Scientist: The target is a VOC family protein from Shewanella: MSQVVDYQTLMASFADFATRMQKFIHRLGLQVLPQCDHAAIRVNSRQMADKLRQQFLIDGELLSDTQINGRPILIIKLPQALRLEQYRIPCIELPYPKDKHYDSEGWEHIELVLPCEATDCAQLRQALLNRIPTLATVFDGNDAISIKYSSPAGADERLPNPTIAFYCEELCIKVHPHSIEAIIASEAT

The starting design is a 67-residue minibinder: SLSEEQKKAVEELGNMYDEDFSDGVEKVAELYFKYPENEGAKKIYEKLKNGDAVSLEEIEELLEAAQ

Predicted structure:
């Protein structure tokens, strides 16, 4: 059953999302990573995205409104960080929808930082394997966890931030070398 | 036409990438399997399979030139 998605319901439901995500983090061994820099929301309509934009910006700060494939992707700094285990998550990501229609709206994924020098997904994969060797079975495809790489065109950015996504049972965790705030700061200079 | 093994490989490569890029990635793999002598297709296919950086402009130019 679909639930009404708005600021109040998202914030009230984050603890349940965080609990499920905590299990997935530990299954992958990703709890050793030092930072979770943002959590992402998915919405199916521009009207819903506009509503959440307005609601989050009552107390939050718009850090970025970048166009990706013709759609805005907003990064909003929260007045109070979201809590997930040891992590304090300062930002949310709100992508305006494309042509895809999701089965449900709400919290979609988190993004963790592995500080490293990787400039593409091949290098990030190796950095992850160096840090968490047990991920080899996931990358080899012997696990129920699927993997997706970010755009291969990351070399056009001032600060490359290749991203690997891990999916299991509708949960998604992404890993990248630089926090979203660091990426935004690099583009301001 | 592609073999069943080649069709599976095309799908697997596309599934390696986010949905925004999977369609173009699959078209590169199809081009390479249909015309393995195309050095541009081979080079980009091998980069994509390894997770190396490839610009969207490179992909678009390859596919446009092959029409």
């Amino acid at each position: 059953m679909s639930q009404v998605v708005d600021y109040q319901t998202l914030m009230a439901s984050f603890a349940d999302f965080a609990t499920r995500m905590q299990k997935f983090i530990h299954r992958l061994g990703l709890q050793v990573l030092p930072q979770c820099d943002h959590a992402a929301i998915r919405v199916n309509s521009r009207q819903m995205a506009d509503k959440l934009r307005q609601q989050f910006l009552i107390d939050g700060e718009l850090l970025s409104d970048t166009q990706i494939n013709g759609r805005p992707i907003l990064i909003i700094k929260l007045p109070q960080a979201l809590r997930l285990e040891q992590y304090r998550i300062p930002c949310i990501e709100l992508p305006y929808p494309k042509d895809k229609h999701y089965d449900s709206e709400g919290w979609e994924h988190i993004e963790l930082v592995l500080p490293c020098e990787a400039t593409d997904c091949a290098q990030l994969r190796q950095a992850l394997l160096n840090r968490i060797p047990t991920l080899a079975t996931v990358f080899d495809g012997n696990d129920a966890i699927s993997i997706k790489y970010s755009s291969p065109a990351g070399a056009d950015e001032r600060l490359p931030n290749p991203t690997i996504a891990f999916y299991c049972e509708e949960l998604c965790i992404k890993v990248h070398p630089h926090s979203i705030e660091a990426i935004i700061a690099s583009e301001a200079t | 036409s592609l073999s069943e093994e080649q069709k599976k490989a095309v799908e697997e490569l596309g599934n390696m990438y986010d949905e925004d890029f999977s369609d173009g990635v699959e078209k590169v793999a199809e081009l390479y399997f249909k015309y393995p002598e195309n050095e541009g297709a081979k080079k980009i296919y091998e980069k994509l399979k390894n997770g190396d950086a490839v610009s969207l402009e490179e992909i678009e130019e390859l596919l446009e030139a092959a029409q």

How does it sit on the target?

Colleague: All structures and outcomes here are computational estimates, and none has been measured. The binder's Asn15, Met16 and Asp18 make backbone hydrogen bonds along a target strand at Lys148 and Tyr149, while its Asp20 forms a salt bridge with target Lys98. A binder loop bonds through the backbone of Gly51 to target Cys121 and Ala122, and through Val54 to target Pro152 and Ala153.

Scientist: Take Asp18→Ser, Glu19→Arg and Glu57→His together. Asp18 bonds to target Tyr149, Glu19 grazes target Lys100, and Glu57 has no steady partner. Is complex formation favoured or disfavoured?

Colleague: Disfavoured, by prediction. Ser18 keeps the backbone bond and His57 finds no partner, but Arg19 brings positive charge near target Lys98 and Lys100. Repulsion is a plausible cause, though the changes are not separated. The starting design remains the parent sequence, the best so far.

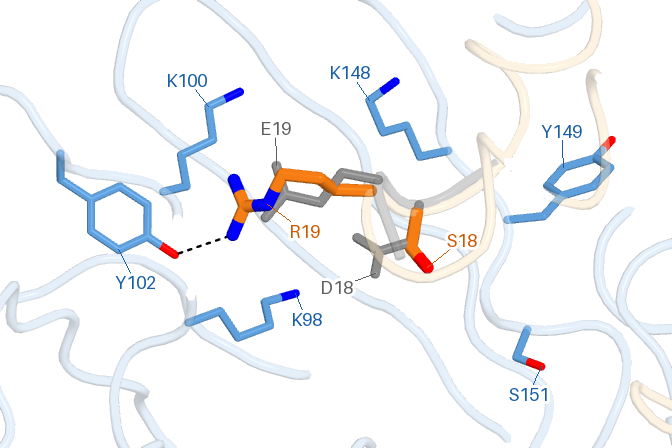
Asp18→Ser and Glu19→Arg near target Lys98, Lys100 and Tyr149, with old side chains gray, new ones orange and target residues blue. Dashes in these pictures mark polar contacts in a single prediction; only those that persist from model to model count as bonds in the text.

Scientist: Tyr17 rests against target Tyr149 and Pro152, and Ser55 brushes target Ala153. Does the binder bind better with Tyr17→Phe and Ser55→Ile?

Colleague: No, it is predicted to be far worse, and no reliable pose emerges. Both changes remove a hydroxyl, but the contacts cannot show which loss matters. Neither change is kept.

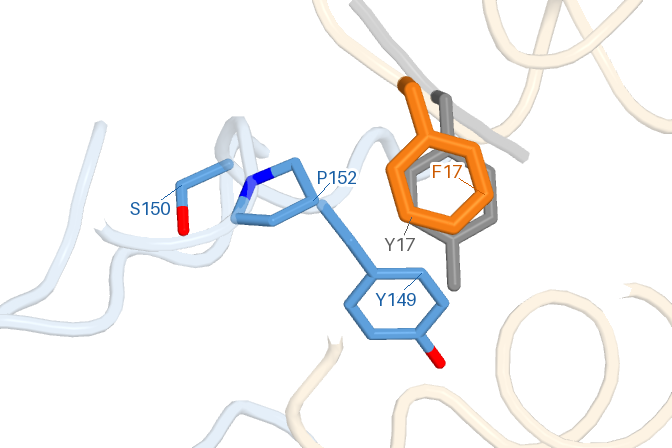
Tyr17→Phe beside target Tyr149, Ser150 and Pro152.

Scientist: Met16 lies against target Tyr149 and bonds to its backbone. What is the verdict on Met16→Leu: tighter, looser or the same?

Colleague: Tighter, in the model. Leu16 keeps both interactions and also reaches target Ile147. Its branched, less flexible side chain probably fits this hydrophobic stretch of strand more snugly. It joins the parent sequence.

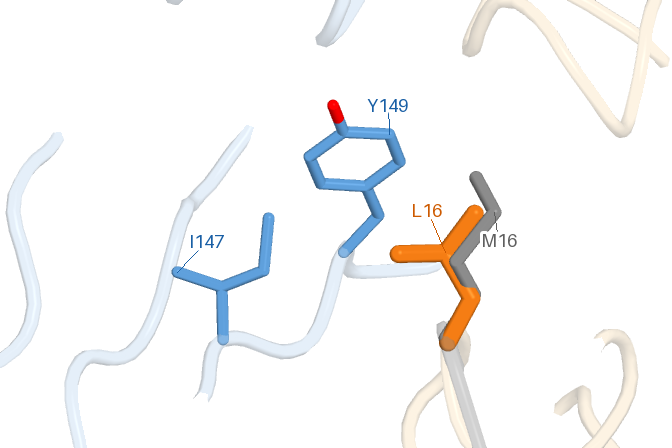
Met16→Leu beside target Ile147 and Tyr149.

Scientist: Ser22, in the binder's second helix, has no lasting target contact. Is Ser22→Ala beneficial, detrimental or neutral?

Colleague: Detrimental, as computed, so Ser22 stays. Ala22 makes no contact either, yet the binder's Leu16 loses touch with target Ile147. The effect may be indirect, through a shift in how the binder sits.

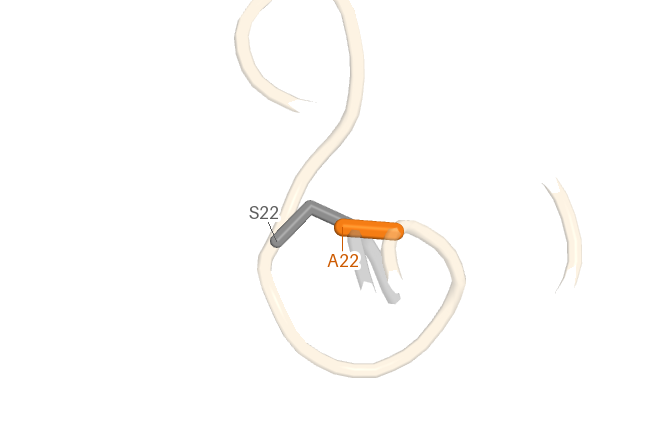
Ser22→Ala, with no target residue near enough to be drawn.

Scientist: Now Phe21→Trp, Asn50→Phe and Gly51→Arg. Phe21 covers target Ser151 and Pro152, Asn50 hydrogen-bonds to target Arg125, and Gly51 bonds to target Cys121 and Ala122. Do these favour the complex?

Colleague: They are predicted to disfavour it strongly and are dropped. Trp21 shifts to target Ser150 and Ser151, and Phe50 loses the bonds to Arg125. Arg51 keeps its backbone bonds and lies against target Cys121 and Tyr149, but puts a positive charge near Arg125. Trading hydrogen bonds for repulsion there could explain much of the loss.

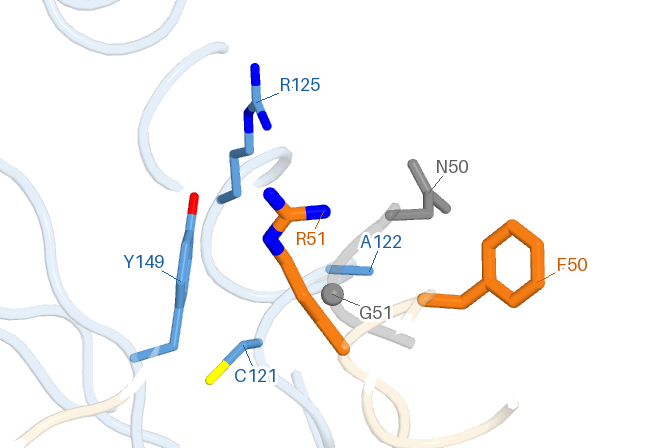
Gly51→Arg and Asn50→Phe near target Cys121, Ala122, Arg125 and Tyr149.

Scientist: Lys49 has no steady contact, and Asp52 sits near target Asp120, a like charge. Is binding better with Lys49→Gln and Asp52→Gly?

Colleague: No, the prediction is worse, and the parent sequence stands. Gly52 removes the repulsion but only skims target Asp120 and Ala122, and Gln49 stays out of contact. The binder's Asn50 also loses a hydrogen bond to target Arg125, which may outweigh any relief.

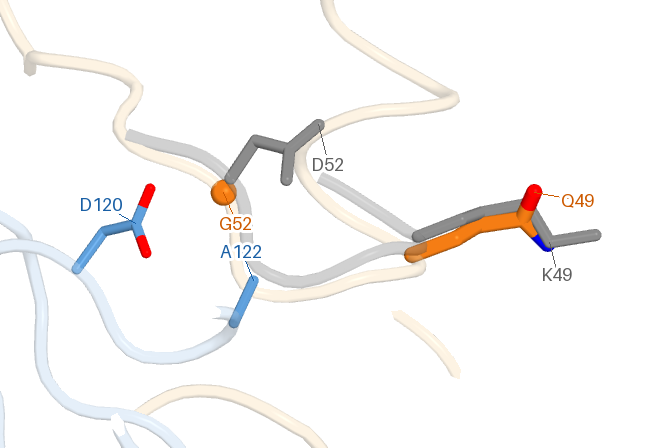
Asp52→Gly and Lys49→Gln, with target Asp120 and Ala122.

Scientist: Consider Phe21→Met, Gly51→Leu and Ala65→Ser. Phe21 is still on target Ser151 and Pro152, Gly51 offers only its backbone bonds, and Ala65 has no target partner. Tighter, looser or the same?

Colleague: Tighter by prediction, and all three carry forward. Leu51 keeps the backbone bonds and nestles against target Cys121, Ala122 and Tyr149. Met21 settles on target Ser150 and Ser151, while Ser65 makes no contact. The binder's Glu19 gains a hydrogen bond to target Tyr102 and its Asp20 a salt bridge to target Arg71, although the contacts with target Ile147 and Arg125 lapse. Filling a hydrophobic space that glycine leaves empty is a likely benefit, but no change can take sole credit.

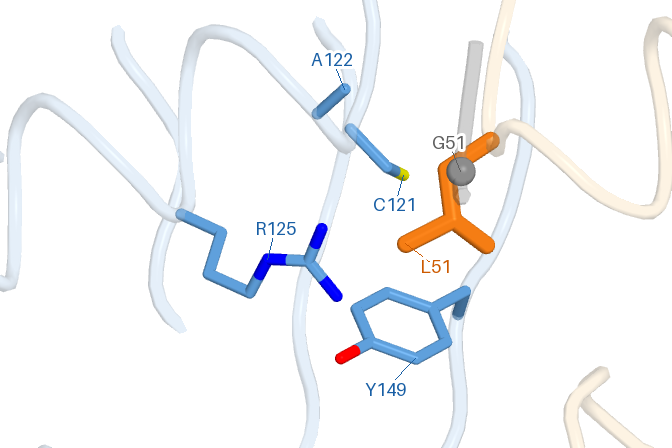
Gly51→Leu among target Cys121, Ala122, Arg125 and Tyr149.

Scientist: With Leu51 against target Cys121, Ala122 and Tyr149, which label fits Leu51→Glu: beneficial, detrimental or neutral?

Colleague: Strongly detrimental, in the prediction. Glu51 forms a salt bridge with target Arg125 and still touches Tyr149, but loses both packing and backbone bonds with Cys121 and Ala122. The charge pair apparently cannot replace that close fit, so leucine stays.

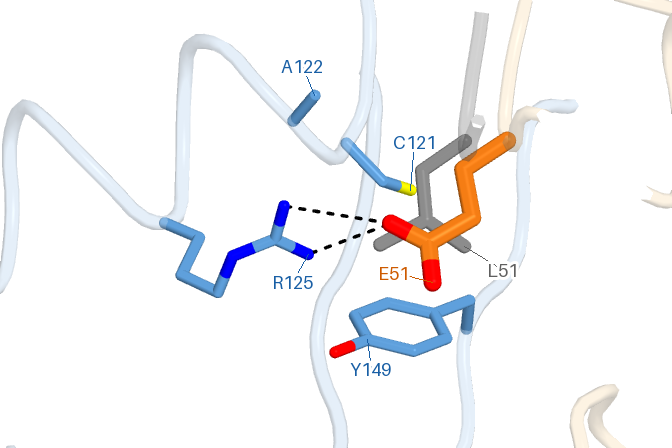
Leu51→Glu among target Cys121, Ala122, Arg125 and Tyr149.

Scientist: Leu16 lies on target Tyr149. Glu19 now forms salt bridges with target Arg42 and Lys100 and bonds to target Tyr102. Do Leu16→Arg and Glu19→Val favour or disfavour the complex?

Colleague: The model says they disfavour it. Arg16 keeps the backbone bond but no longer packs against Tyr149, and Val19 loses all of glutamate's partners. Either lost hydrophobic contact or lost charge pairing could be responsible. The parent sequence is unchanged.

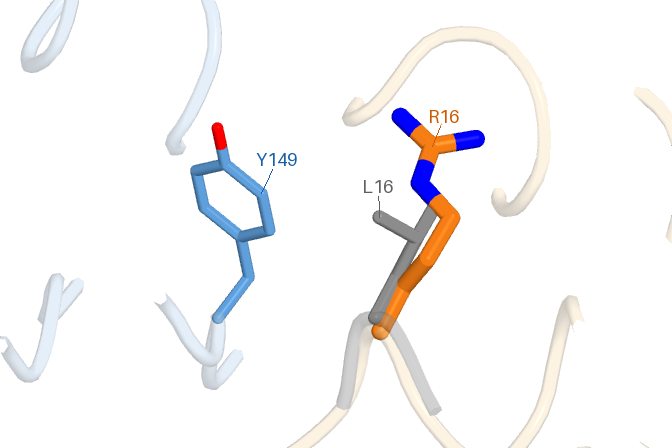
Leu16→Arg beside target Tyr149.

Scientist: Glu57, in the binder's last helix, just grazes target Gly154. Does Glu57→Val improve binding?

Colleague: No, predicted binding is about the same. Val57 has no steady contact, suggesting that this position contributes little. Glu57 is retained.

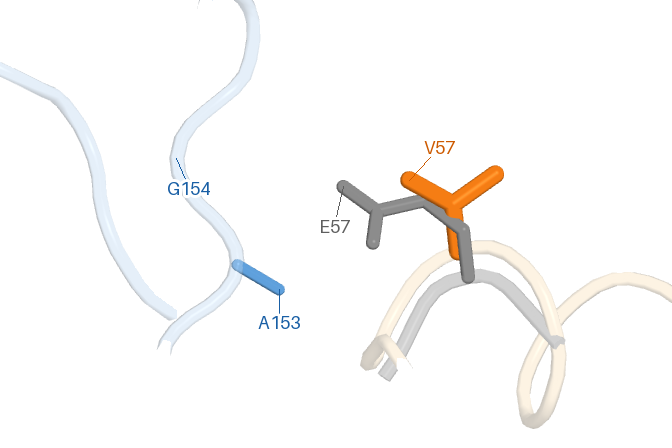
Glu57→Val near target Ala153 and Gly154.

Scientist: Asp52 is still near target Asp120, and Ala53 lightly touches target Thr119, Asp120 and Ser151. What is the verdict on Asp52→Gly with Ala53→Trp?

Colleague: Tighter, as modelled, and both enter the parent sequence. Trp53 spreads over target Asp120, Ser151, Ala153, Gly154, Ala155, Pro160 and Pro162, while Gly52 makes only glancing contact. A broad, flat ring suits loops rich in small residues and prolines. Since Gly52 also appears in an earlier, poorer variant, tryptophan is the likelier contributor, though glycine may help accommodate it.

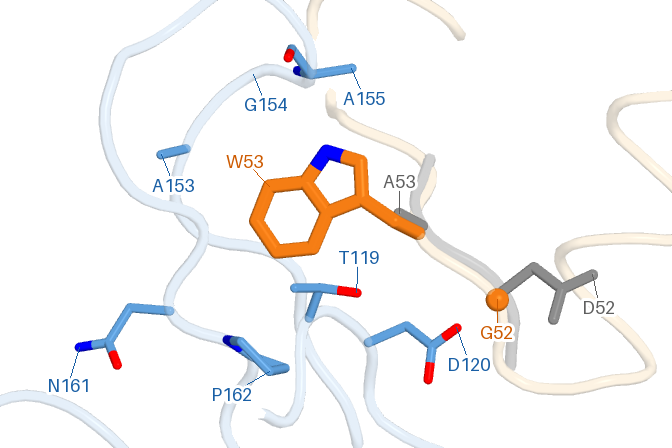
Ala53→Trp and Asp52→Gly near target Asp120, Ala153, Gly154, Ala155 and Pro162.

Scientist: Next come Gly52→Glu, Trp53→Pro and Ser55→Asp. Trp53 covers those loops, while Gly52 skims target Asp120 and Ser151, and Ser55 brushes target Ser151, Ala153 and Gly154. Beneficial, detrimental or neutral?

Colleague: Heavily detrimental by prediction, so none is kept. Pro53 reaches only target Asp120 and Ala153, and Glu52 hardly touches the target. Asp55 gains a hydrogen bond to the Ala153 backbone, but the binder's Asp20 loses its salt bridge with target Lys98. Removing the large ring is probably the main cost, although the changes are not separated.

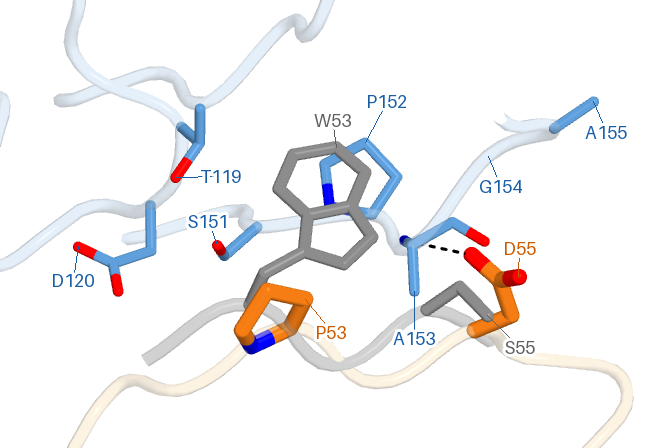
Trp53→Pro and Ser55→Asp near target Asp120, Ser151 and Ala153.

Scientist: Leu51 both packs against and bonds to target Cys121 and Ala122, and touches target Tyr149. Is complex formation favoured by Leu51→Pro?

Colleague: It is predicted to be strongly disfavoured, and Leu51 remains. Pro51 keeps only the Tyr149 contact, and the binder's Leu16 stops packing on that ring. Proline lacks an amide hydrogen and restricts the backbone, which probably disrupts the pairing with Cys121 and Ala122. As with glutamate, being nonpolar or finding another partner seems less important than preserving that fit.

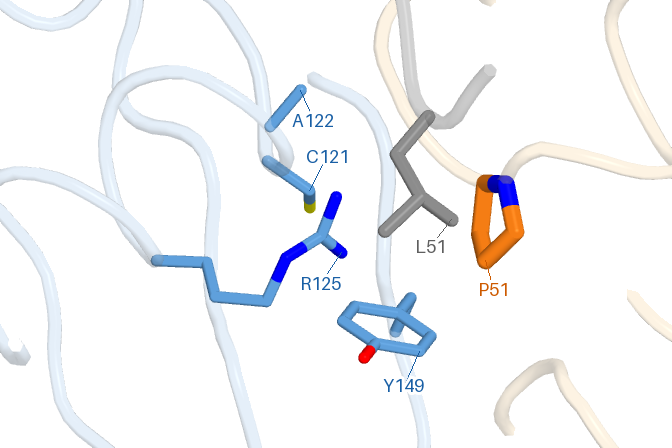
Leu51→Pro among target Cys121, Ala122, Arg125 and Tyr149.

Scientist: Asp18 bonds to the backbone of target Tyr149 and rests against target Ser150. Is binding better with Asp18→Trp?

Colleague: No, it is computed to be far worse, with no dependable pose, so Asp18 stays. There are no new contacts to interpret, but tryptophan may be too bulky where the two backbones meet.

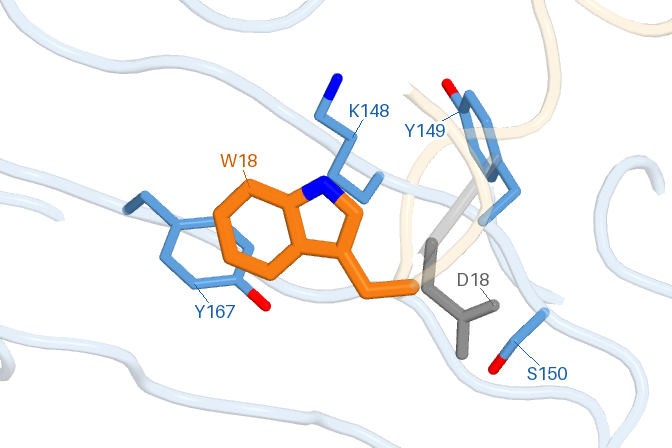
Asp18→Trp laid onto the parent sequence's pose, near target Lys148, Tyr149, Ser150 and Tyr167.

Scientist: Take Leu16→Tyr, Glu19→Leu and Trp53→Ile. Leu16 lies on target Tyr149, Glu19 pairs with target Lys100 and Tyr102, and Trp53 spans the target loops. Tighter, looser or the same?

Colleague: Much looser, by prediction, and the variant cannot be placed with confidence. It enlarges a side chain at the strand, removes a paired charge and shrinks the loop cover all at once, so the blame cannot be assigned. It is not kept.

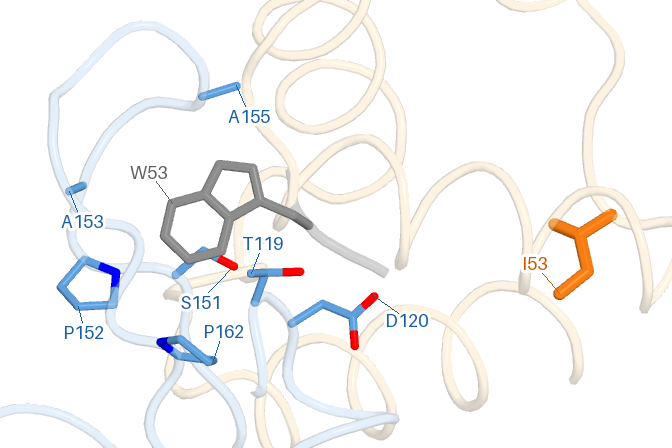
Trp53→Ile laid onto the parent sequence's pose, near target Asp120, Ser151, Ala153 and Pro162.

Scientist: Which design is best overall?

Colleague: The one carrying Met16→Leu, Phe21→Met, Gly51→Leu, Asp52→Gly, Ala53→Trp and Ala65→Ser. It is predicted to bind far better than the start, with a confidently modelled interface.

Its sequence is: SLSEEQKKAVEELGNLYDEDMSDGVEKVAELYFKYPENEGAKKIYEKLKNLGWVSLEEIEELLESAQ

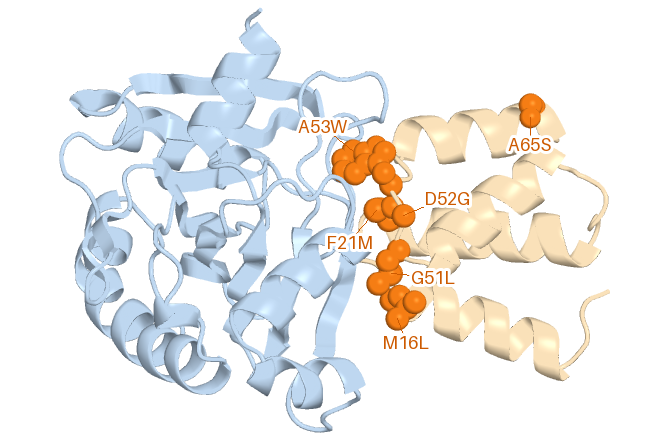
The final complex, with the target pale blue, the binder pale orange and side chains that differ from the start as orange spheres.

Scientist: What does this target want from a binder?

Colleague: The predictions favour backbone hydrogen bonds reinforced by well-fitted hydrophobic side chains. Along the target strand, the binder's Asn15, Leu16 and Asp18 supply the bonds, Leu16 and Tyr17 lie against target Tyr149, and Met21 covers target Ser150 and Ser151. Acidic residues at binder positions 19 and 20 suit target Lys100 and Lys98.

In the binder's other contact loop, they favour leucine at 51, bonded and packed against target Cys121 and Ala122, then glycine at 52 and a broad aromatic ring at 53 over the target's loops. Binder position 57 appears tolerant.

They argue against bulk at binder position 18, glutamate or proline at 51, and alanine in place of Ser22. Less firmly, because these come with other changes, they discourage positive charge at 19 or 51 and smaller replacements for Trp53.